# Fitting a nanobody to the strand and helix of an archaeal SUMO-like protein

This site on an archaeal Rad60/SUMO-like domain-containing protein posed a mixed chemical problem. A strand and a helix presented greasy side chains among charged ones, so a nanobody had to cover nonpolar surface while leaving each charge with water or a partner.

Target sequence: MMIQVEDSRTGKLIKLDVKEHHKIERIVDIILKHMGLLQENRSYTLVLDGKELNPQLTIEDCIHKMGLKENDKLTLWARVVGGAW

Starting nanobody (VHH): DVQLVESGGGLVQPGGSLRLSCAASGRTSILATMGWFRQAPGKEREFIGAITLRDGIKYYALSEKGRFTISRDNSKNTLYLQMNSLRPEDTAVYYCAAFLTDDFREKDVDYWGQGTLVTVSS

In silico complex, binder last:
């Protein structure tokens, strides 16, 4: 299944081909390694249409529960440590 | 202790297709990621895409625009690059790369192949 991920900081897009059993946390980990972000004191999430995807969900969960579909664009979003919300 | 050998390069007309292969041999069980880079004359080497070997996540540079597809044959330790709708600007030496970690940045490549030349010309 093809998805695109936009880095909210830079607007850079990457494309991933993922399978239904892949967890969101694994996909985020791969993206962070590509971008060199693993050493920062920030947590990152994927957002679909303004909705944060739980890292423990699989792609299959996101398809059935969150409306994820082929070629959807997700946003990689950084939470500020100690920030509200 | 890991060797990568690319094949399948050659001369192809614009609009054509080509499939590159990268055979991995030696201690391949230590590899975490494999991918493709290319270097056109006078340019820096650029990332095309990669696949994680444990769980098969593929990711591609945005610039390829869906014309290239990475796949692998686990039983043969072979990585493929299917290239479609080829253009003269795709002329380059194509390199297979392998990583001991789930990285794919050029600076983190642990093993390089020798490269295979692809020429797109009428």
């Amino acid at each position: 299944m093809m998805i695109q991920v936009e880095d909210s900081r830079t607007g850079k897009l990457i494309k991933l081909d993922v399978k239904e059993h892949h967890k969101i946390e694994r996909i985020v980990d791969i993206i962070l390694k590509h971008m060199g972000l693993l050493q920062e004191n920030r947590s990152y999430t994927l957002v679909l249409d303004g909705k944060e995807l739980n890292p423990q969900l699989t792609i299959e969960d996101c398809i059935h529960k969150m409306g994820l579909k082929e070629n959807d664009k997700l946003t990689l979003w950084a939470r500020v440590v100690g920030g509200a919300w | 202790d890991v060797q990568l050998v690319e094949s399948g390069g050659g001369l192809v007309q614009p609009g054509g297709s080509l499939r590159l292969s990268c055979a991995a041999s030696g201690r391949t069980s230590i590899l975490a990621t494999m991918g493709w880079f290319r270097q056109a004359p006078g340019k820096e080497r650029e990332f095309i895409g990669a696949i994680t070997l444990r769980d098969g996540i593929k990711y591609y540079a945005l610039s390829e625009k869906g014309r290239f597809t990475i796949s692998r044959d686990n039983s043969k330790n072979t990585l493929y690059l299917q290239m479609n709708s080829l253009r003269p600007e795709d002329t380059a030496v194509y390199y297979c790369a392998a990583f001991l970690t789930d990285d794919f940045r050029e600076k983190d490549v642990d093993y390089w192949g020798q490269g295979t030349l692809v020429t797109v010309s009428s």

All structures and binding changes here were predicted by computation, and none was measured. Numbering runs sequentially along each chain and follows no antibody scheme. Each candidate was built on the baseline, meaning the best design so far, and compared with it.

## CDR2 along the strand and helix

The first candidate was K58→P + Y59→R. Binder K58 lay against target D17 and shared a backbone hydrogen bond with it, while Y59 only brushed target K15 and L16. Predicted affinity fell, and the model could not place the variant reliably. Proline lacks an amide hydrogen and may have disrupted the strand pairing, though the arginine could also have been responsible.

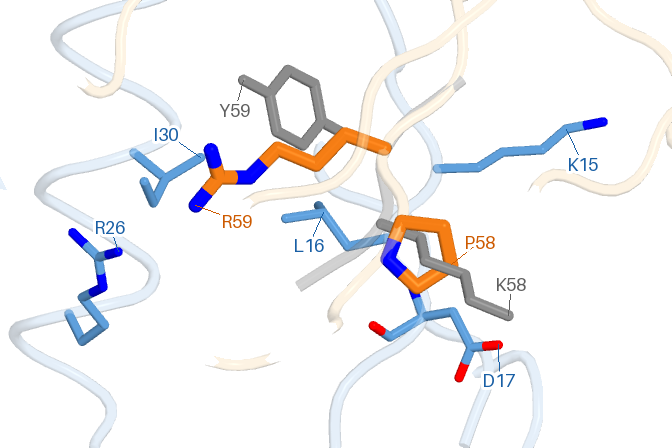
K58→P + Y59→R overlaid on the baseline pose near target K15, L16 and D17, with old side chains gray, new ones orange and target residues blue. Here and below, any dashes link polar atoms that lie close in one sampled model; some don't hold up in repeat predictions, and the text doesn't count them.

T52→A shortened a binder threonine that grazed target R26 and I30. The variant showed poorer predicted binding. No dependable pose emerged, but the threonine may have filled space beside the helix that alanine could not.

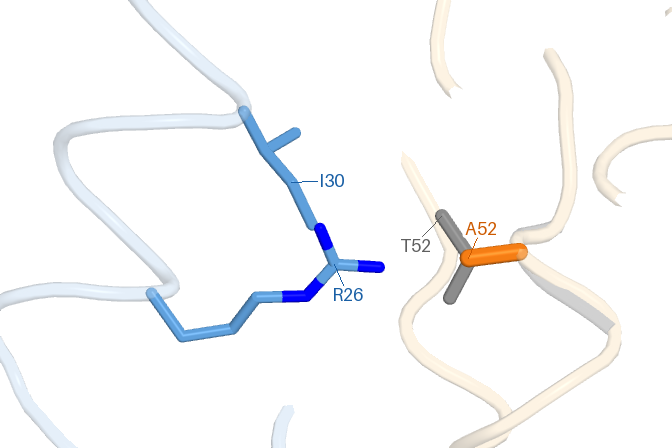
T52→A beside target R26 and I30.

## The charged face of the helix

D102→E lengthened a CDR3 aspartate that formed salt bridges with target R26 and K33, rested against I30 and K33, and sat near the like charge of D29. The swap produced a predicted gain in binding and entered the baseline. Glutamate kept the same charged neighbors and the I30 contact, so its extra methylene perhaps let it reach those partners with better geometry.

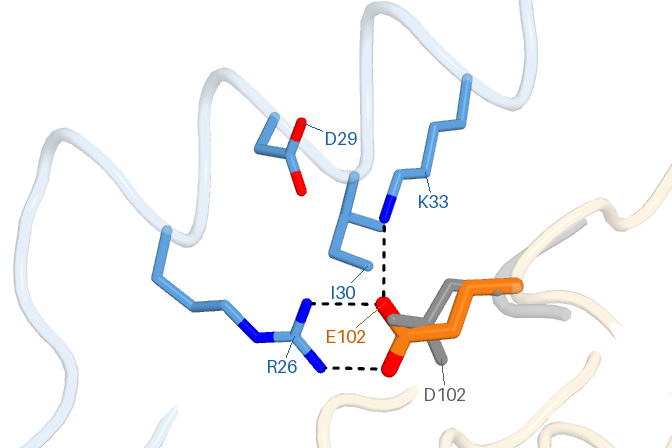
D102→E among target R26, D29, I30 and K33.

R54→G + D103→S removed charges from both CDR2 and CDR3. Binder R54 sat near the similarly positive target R26, and D103 skimmed target K33. Computed affinity went down, and the pose became uncertain. Any relief of repulsion was apparently outweighed, possibly by a change in the shape of either loop.

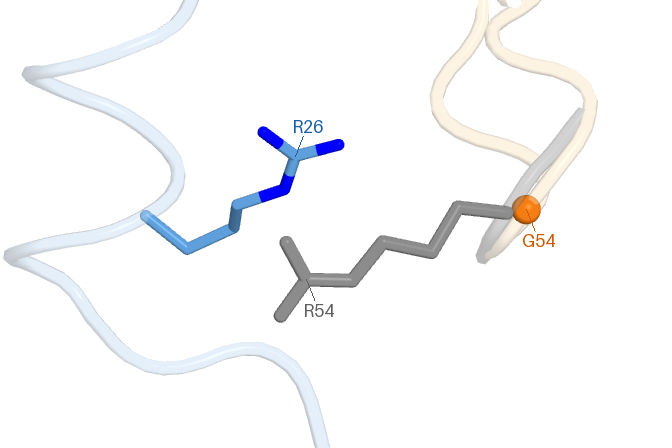
R54→G next to target R26.

## CDR2 between the target's loop, strand and helix

In D55→R + G56→S, the original aspartate lay against target H22, hydrogen-bonded to it through the backbone and formed a salt bridge with target R26. Binder G56 lightly touched target D17, K19 and H22. The modelled hold was far looser than the baseline's, with no trustworthy pose. Facing R26 with another arginine was a plausible cause, although losing glycine's backbone freedom may have contributed.

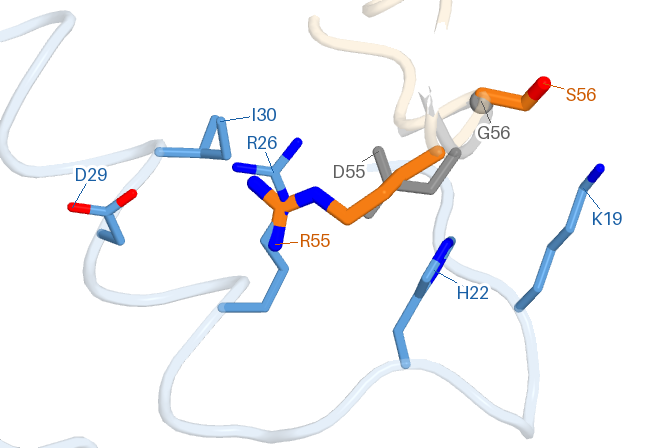
D55→R + G56→S overlaid on the baseline pose near target K19, H22 and R26.

K58→Y + E102→F changed both the lysine paired with target D17 and the glutamate bridging target R26 and K33. Predicted affinity was severely compromised, and the binding geometry was unresolved. Phenylalanine cannot form salt bridges, which probably mattered, but its effect could not be separated from the tyrosine's.

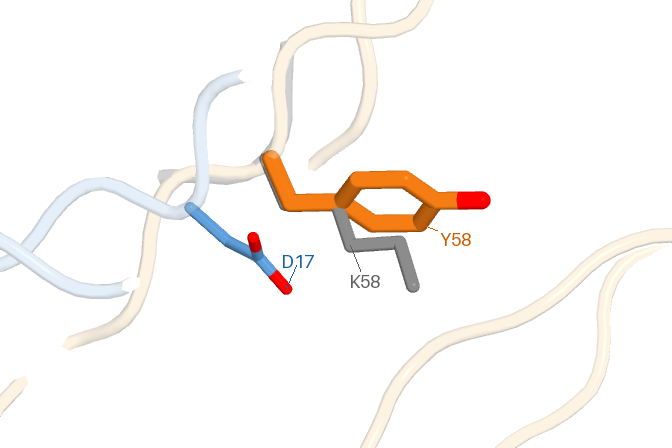
K58→Y overlaid on the baseline pose beside target D17.

I57→D replaced an isoleucine nestled against target H22, R26 and I30. The prediction was a steep drop in affinity, without a credible pose. Even with R26 nearby, a carboxylate was probably a poor substitute for nonpolar packing, since stripping water from a charge is costly.

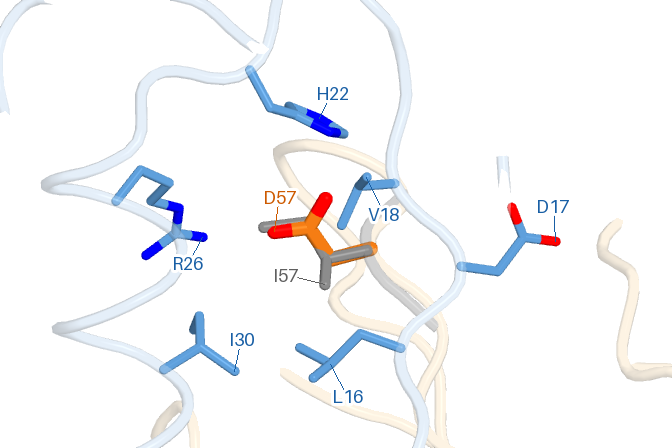
I57→D overlaid on the baseline pose among target V18, H22, R26 and I30.

R54→Y + G56→K altered the arginine near target R26 and the glycine bordering target D17, K19 and H22. This variant showed poorer computed binding. Y54 made no lasting target contact, and K56 only grazed D17 and K19. Neither side chain seemed to add much to offset a possible disturbance of the CDR2 turn.

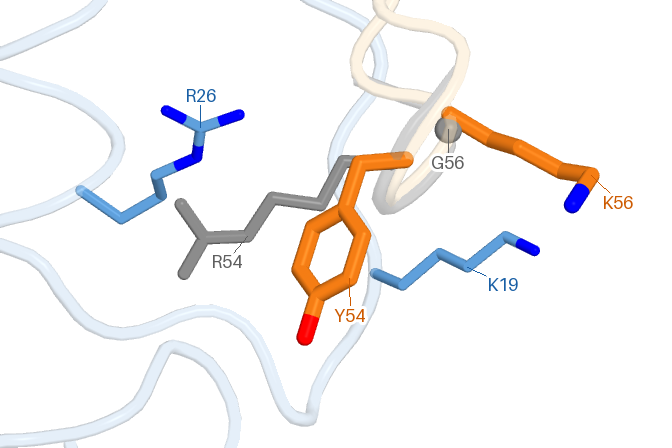
R54→Y + G56→K with target K19 and R26.

K58→D reversed the charge of the residue that lay against target D17 and paired with its backbone. On its own, it produced a large predicted loss in binding, and no reliable pose was found. Repulsion from D17 was a likely reason, along with aspartate's weak preference for strands. A backbone hydrogen bond evidently did not make the side chain dispensable.

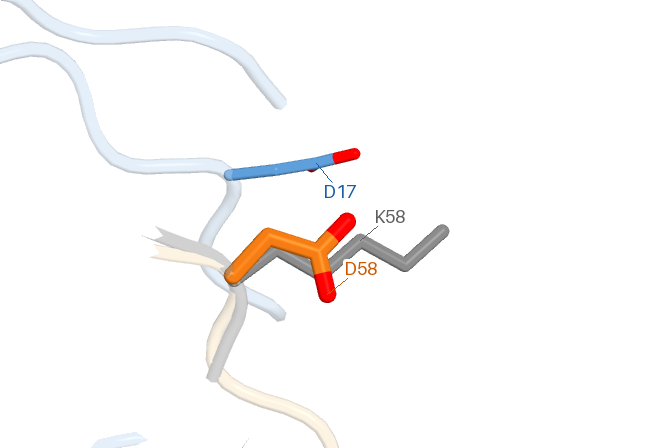
K58→D beside target D17.

I57→Y put an aromatic ring where isoleucine met target H22, R26 and I30. Expected affinity went down sharply, and the model settled on no clear placement. Taken with the aspartate result, this suggested a snug space suited to a nonpolar side chain of moderate size.

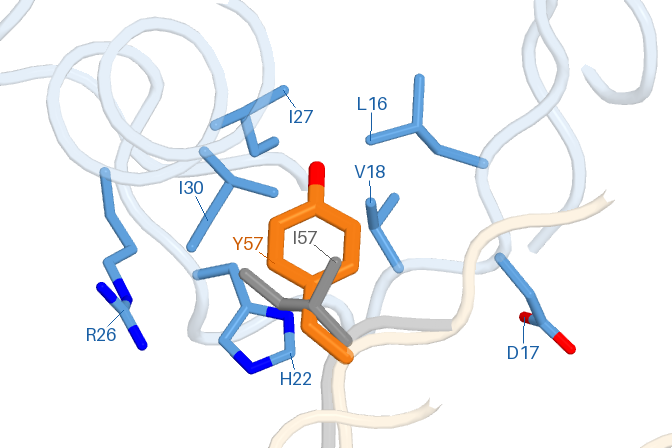
I57→Y overlaid on the baseline pose among target L16, H22, R26 and I30.

## The nonpolar side of the helix

F104→M exchanged a CDR3 ring that rested on target I30 and H34 for a flexible chain. The predicted hold was firmer, and M104 joined E102 in the baseline. Methionine touched those residues only lightly, while binder Y60 gained contact with target M2. The local contacts did not explain the gain, though a slimmer side chain may have let the binder seat differently.

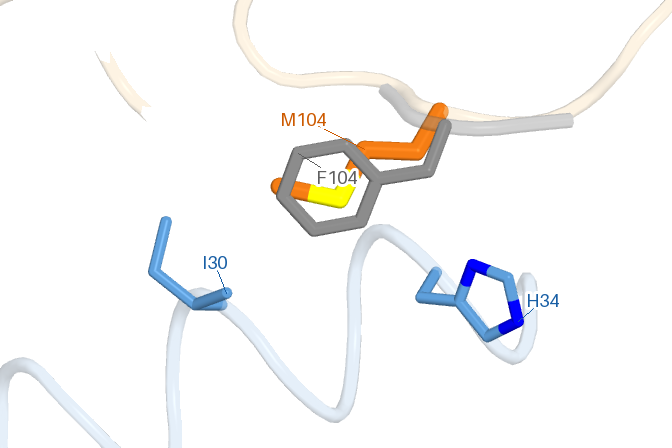
F104→M against target I30 and H34.

T52→F enlarged a threonine that, in this baseline, leaned on target I30. Modelled affinity was roughly conserved, so T52 stayed. F52 also met I30, and binder Y59 and M104 gained packing with target I30 and H34, respectively. Binder E102 lost its packing against I30 and K33 but also its closeness to D29, so these shifts may have cancelled out.

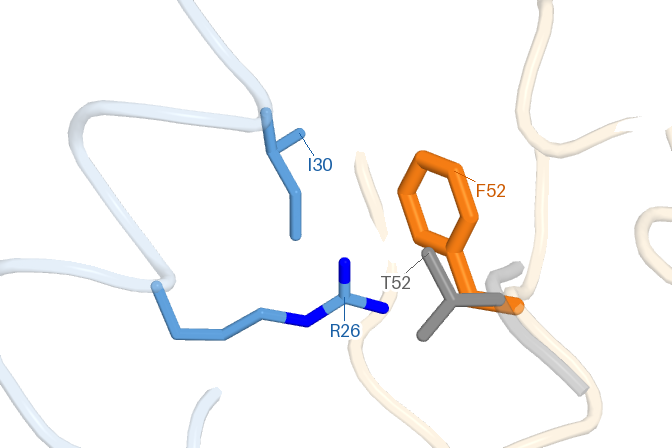
T52→F beside target R26 and I30.

## The salt bridges and the groove between strand and helix

D55→L + Y59→S replaced the aspartate engaging target H22 and R26, along with a tyrosine that by now lay against target I14, L16 and H34 and hydrogen-bonded to H34. Predicted affinity fell heavily, leaving no dependable pose. The lost salt bridge, an underfilled groove or both could have been the cause.

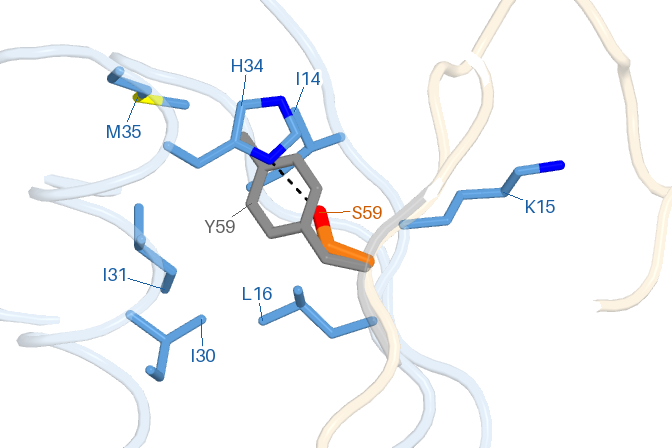
Y59→S near target I14, L16 and H34.

D55→G + E102→D involved the acids that both paired with target R26, with D55 also contacting H22 and E102 also contacting I30 and K33. The variant showed much poorer predicted binding and could not be positioned with confidence. Shortening E102 undid an earlier gain, and removing the D55 carboxylate probably added to the cost.

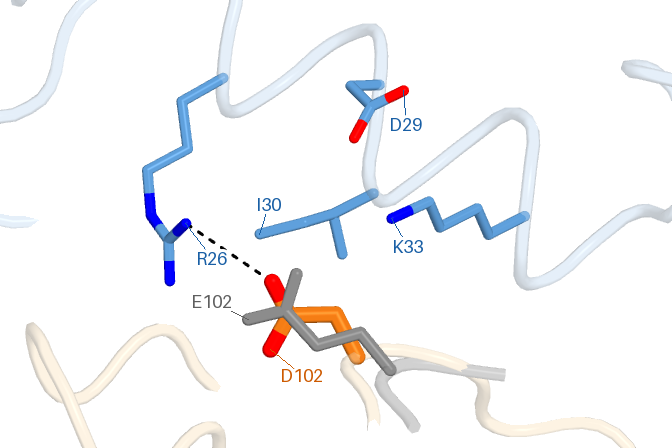
E102→D among target R26, D29, I30 and K33.

Y59→F + K107→E removed the hydroxyl from the tyrosine that contacted target I14 and L16 and hydrogen-bonded to H34. It also reversed a CDR3 charge that had no persistent target contact. Computed affinity went up, and both swaps were carried forward. F59 lost the hydrogen bond but extended its packing to target I30 and I31, while E107 likewise found no stable partner. The groove may have preferred a less polar occupant, although a long-range electrostatic benefit from E107 remained possible.

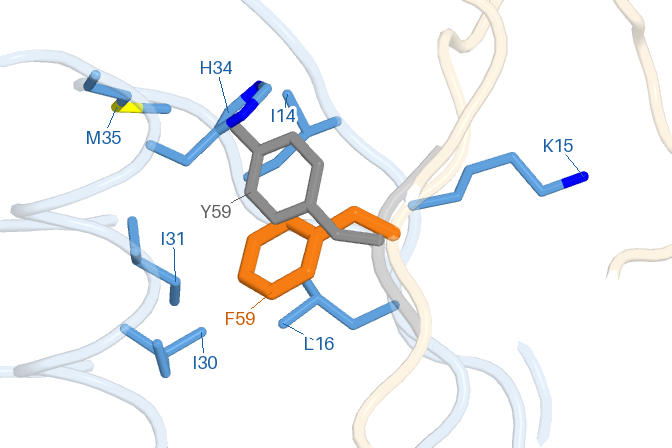
Y59→F among target I14, L16, I30, I31 and H34.

F59→L substituted a branched aliphatic chain for the ring touching target I14, L16, I30, I31 and H34. The modelled hold was firmer, and this candidate became the baseline. Leucine kept I14, L16 and H34 but gave up I30 and I31, suggesting that shape mattered more here than reach.

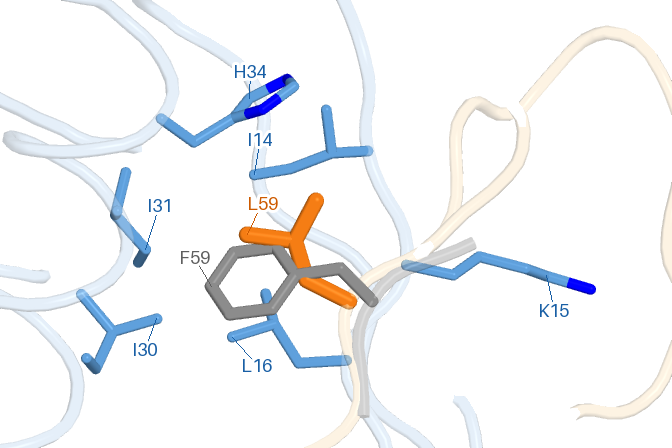
F59→L among target I14, L16, I30, I31 and H34.

## The whole interface

The best design overall carried Y59→L + D102→E + F104→M + K107→E. It was predicted to bind far better than the start, with a confidently modelled interface.

Final nanobody: DVQLVESGGGLVQPGGSLRLSCAASGRTSILATMGWFRQAPGKEREFIGAITLRDGIKLYALSEKGRFTISRDNSKNTLYLQMNSLRPEDTAVYYCAAFLTEDMREEDVDYWGQGTLVTVSS

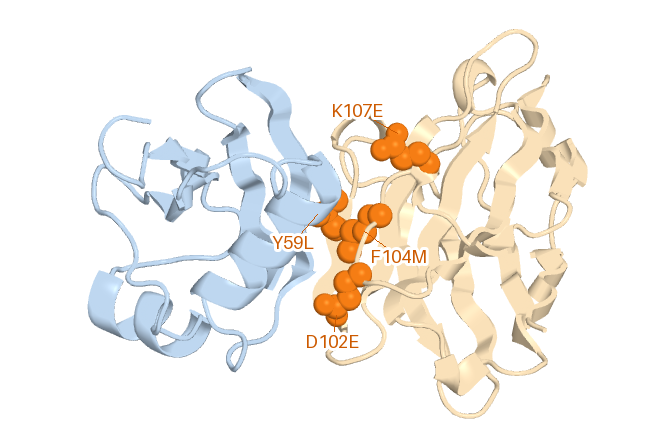
The final complex, with the target pale blue, the binder pale orange and side chains that differ from the start shown as orange spheres.

Along the target strand, the predictions favored a binder whose K58 and Y60 paired backbones with target D17 and K15, with L62 lying against target L13 and K15. In the neighboring nonpolar spaces, they favored medium-sized hydrophobic side chains: isoleucine at binder position 57 against target H22, R26 and I30, leucine at 59 against I14, L16 and H34, and methionine at 104 against I30 and H34. Binder F47 and R105 added contacts with target H34 and G36.

For the helix's positive charges, the predictions favored acids, with binder D55 facing R26 and the longer glutamate at 102 spanning R26 and K33. Binder position 52 seemed to need some bulk, though phenylalanine offered no advantage over threonine.

The clearest things to avoid, on these predictions, were aspartate or tyrosine at 57, aspartate at 58 and alanine at 52. Candidates that replaced binder R54, D55 or G56 also fared worse, but each carried another swap, so the case for keeping those residues was less direct.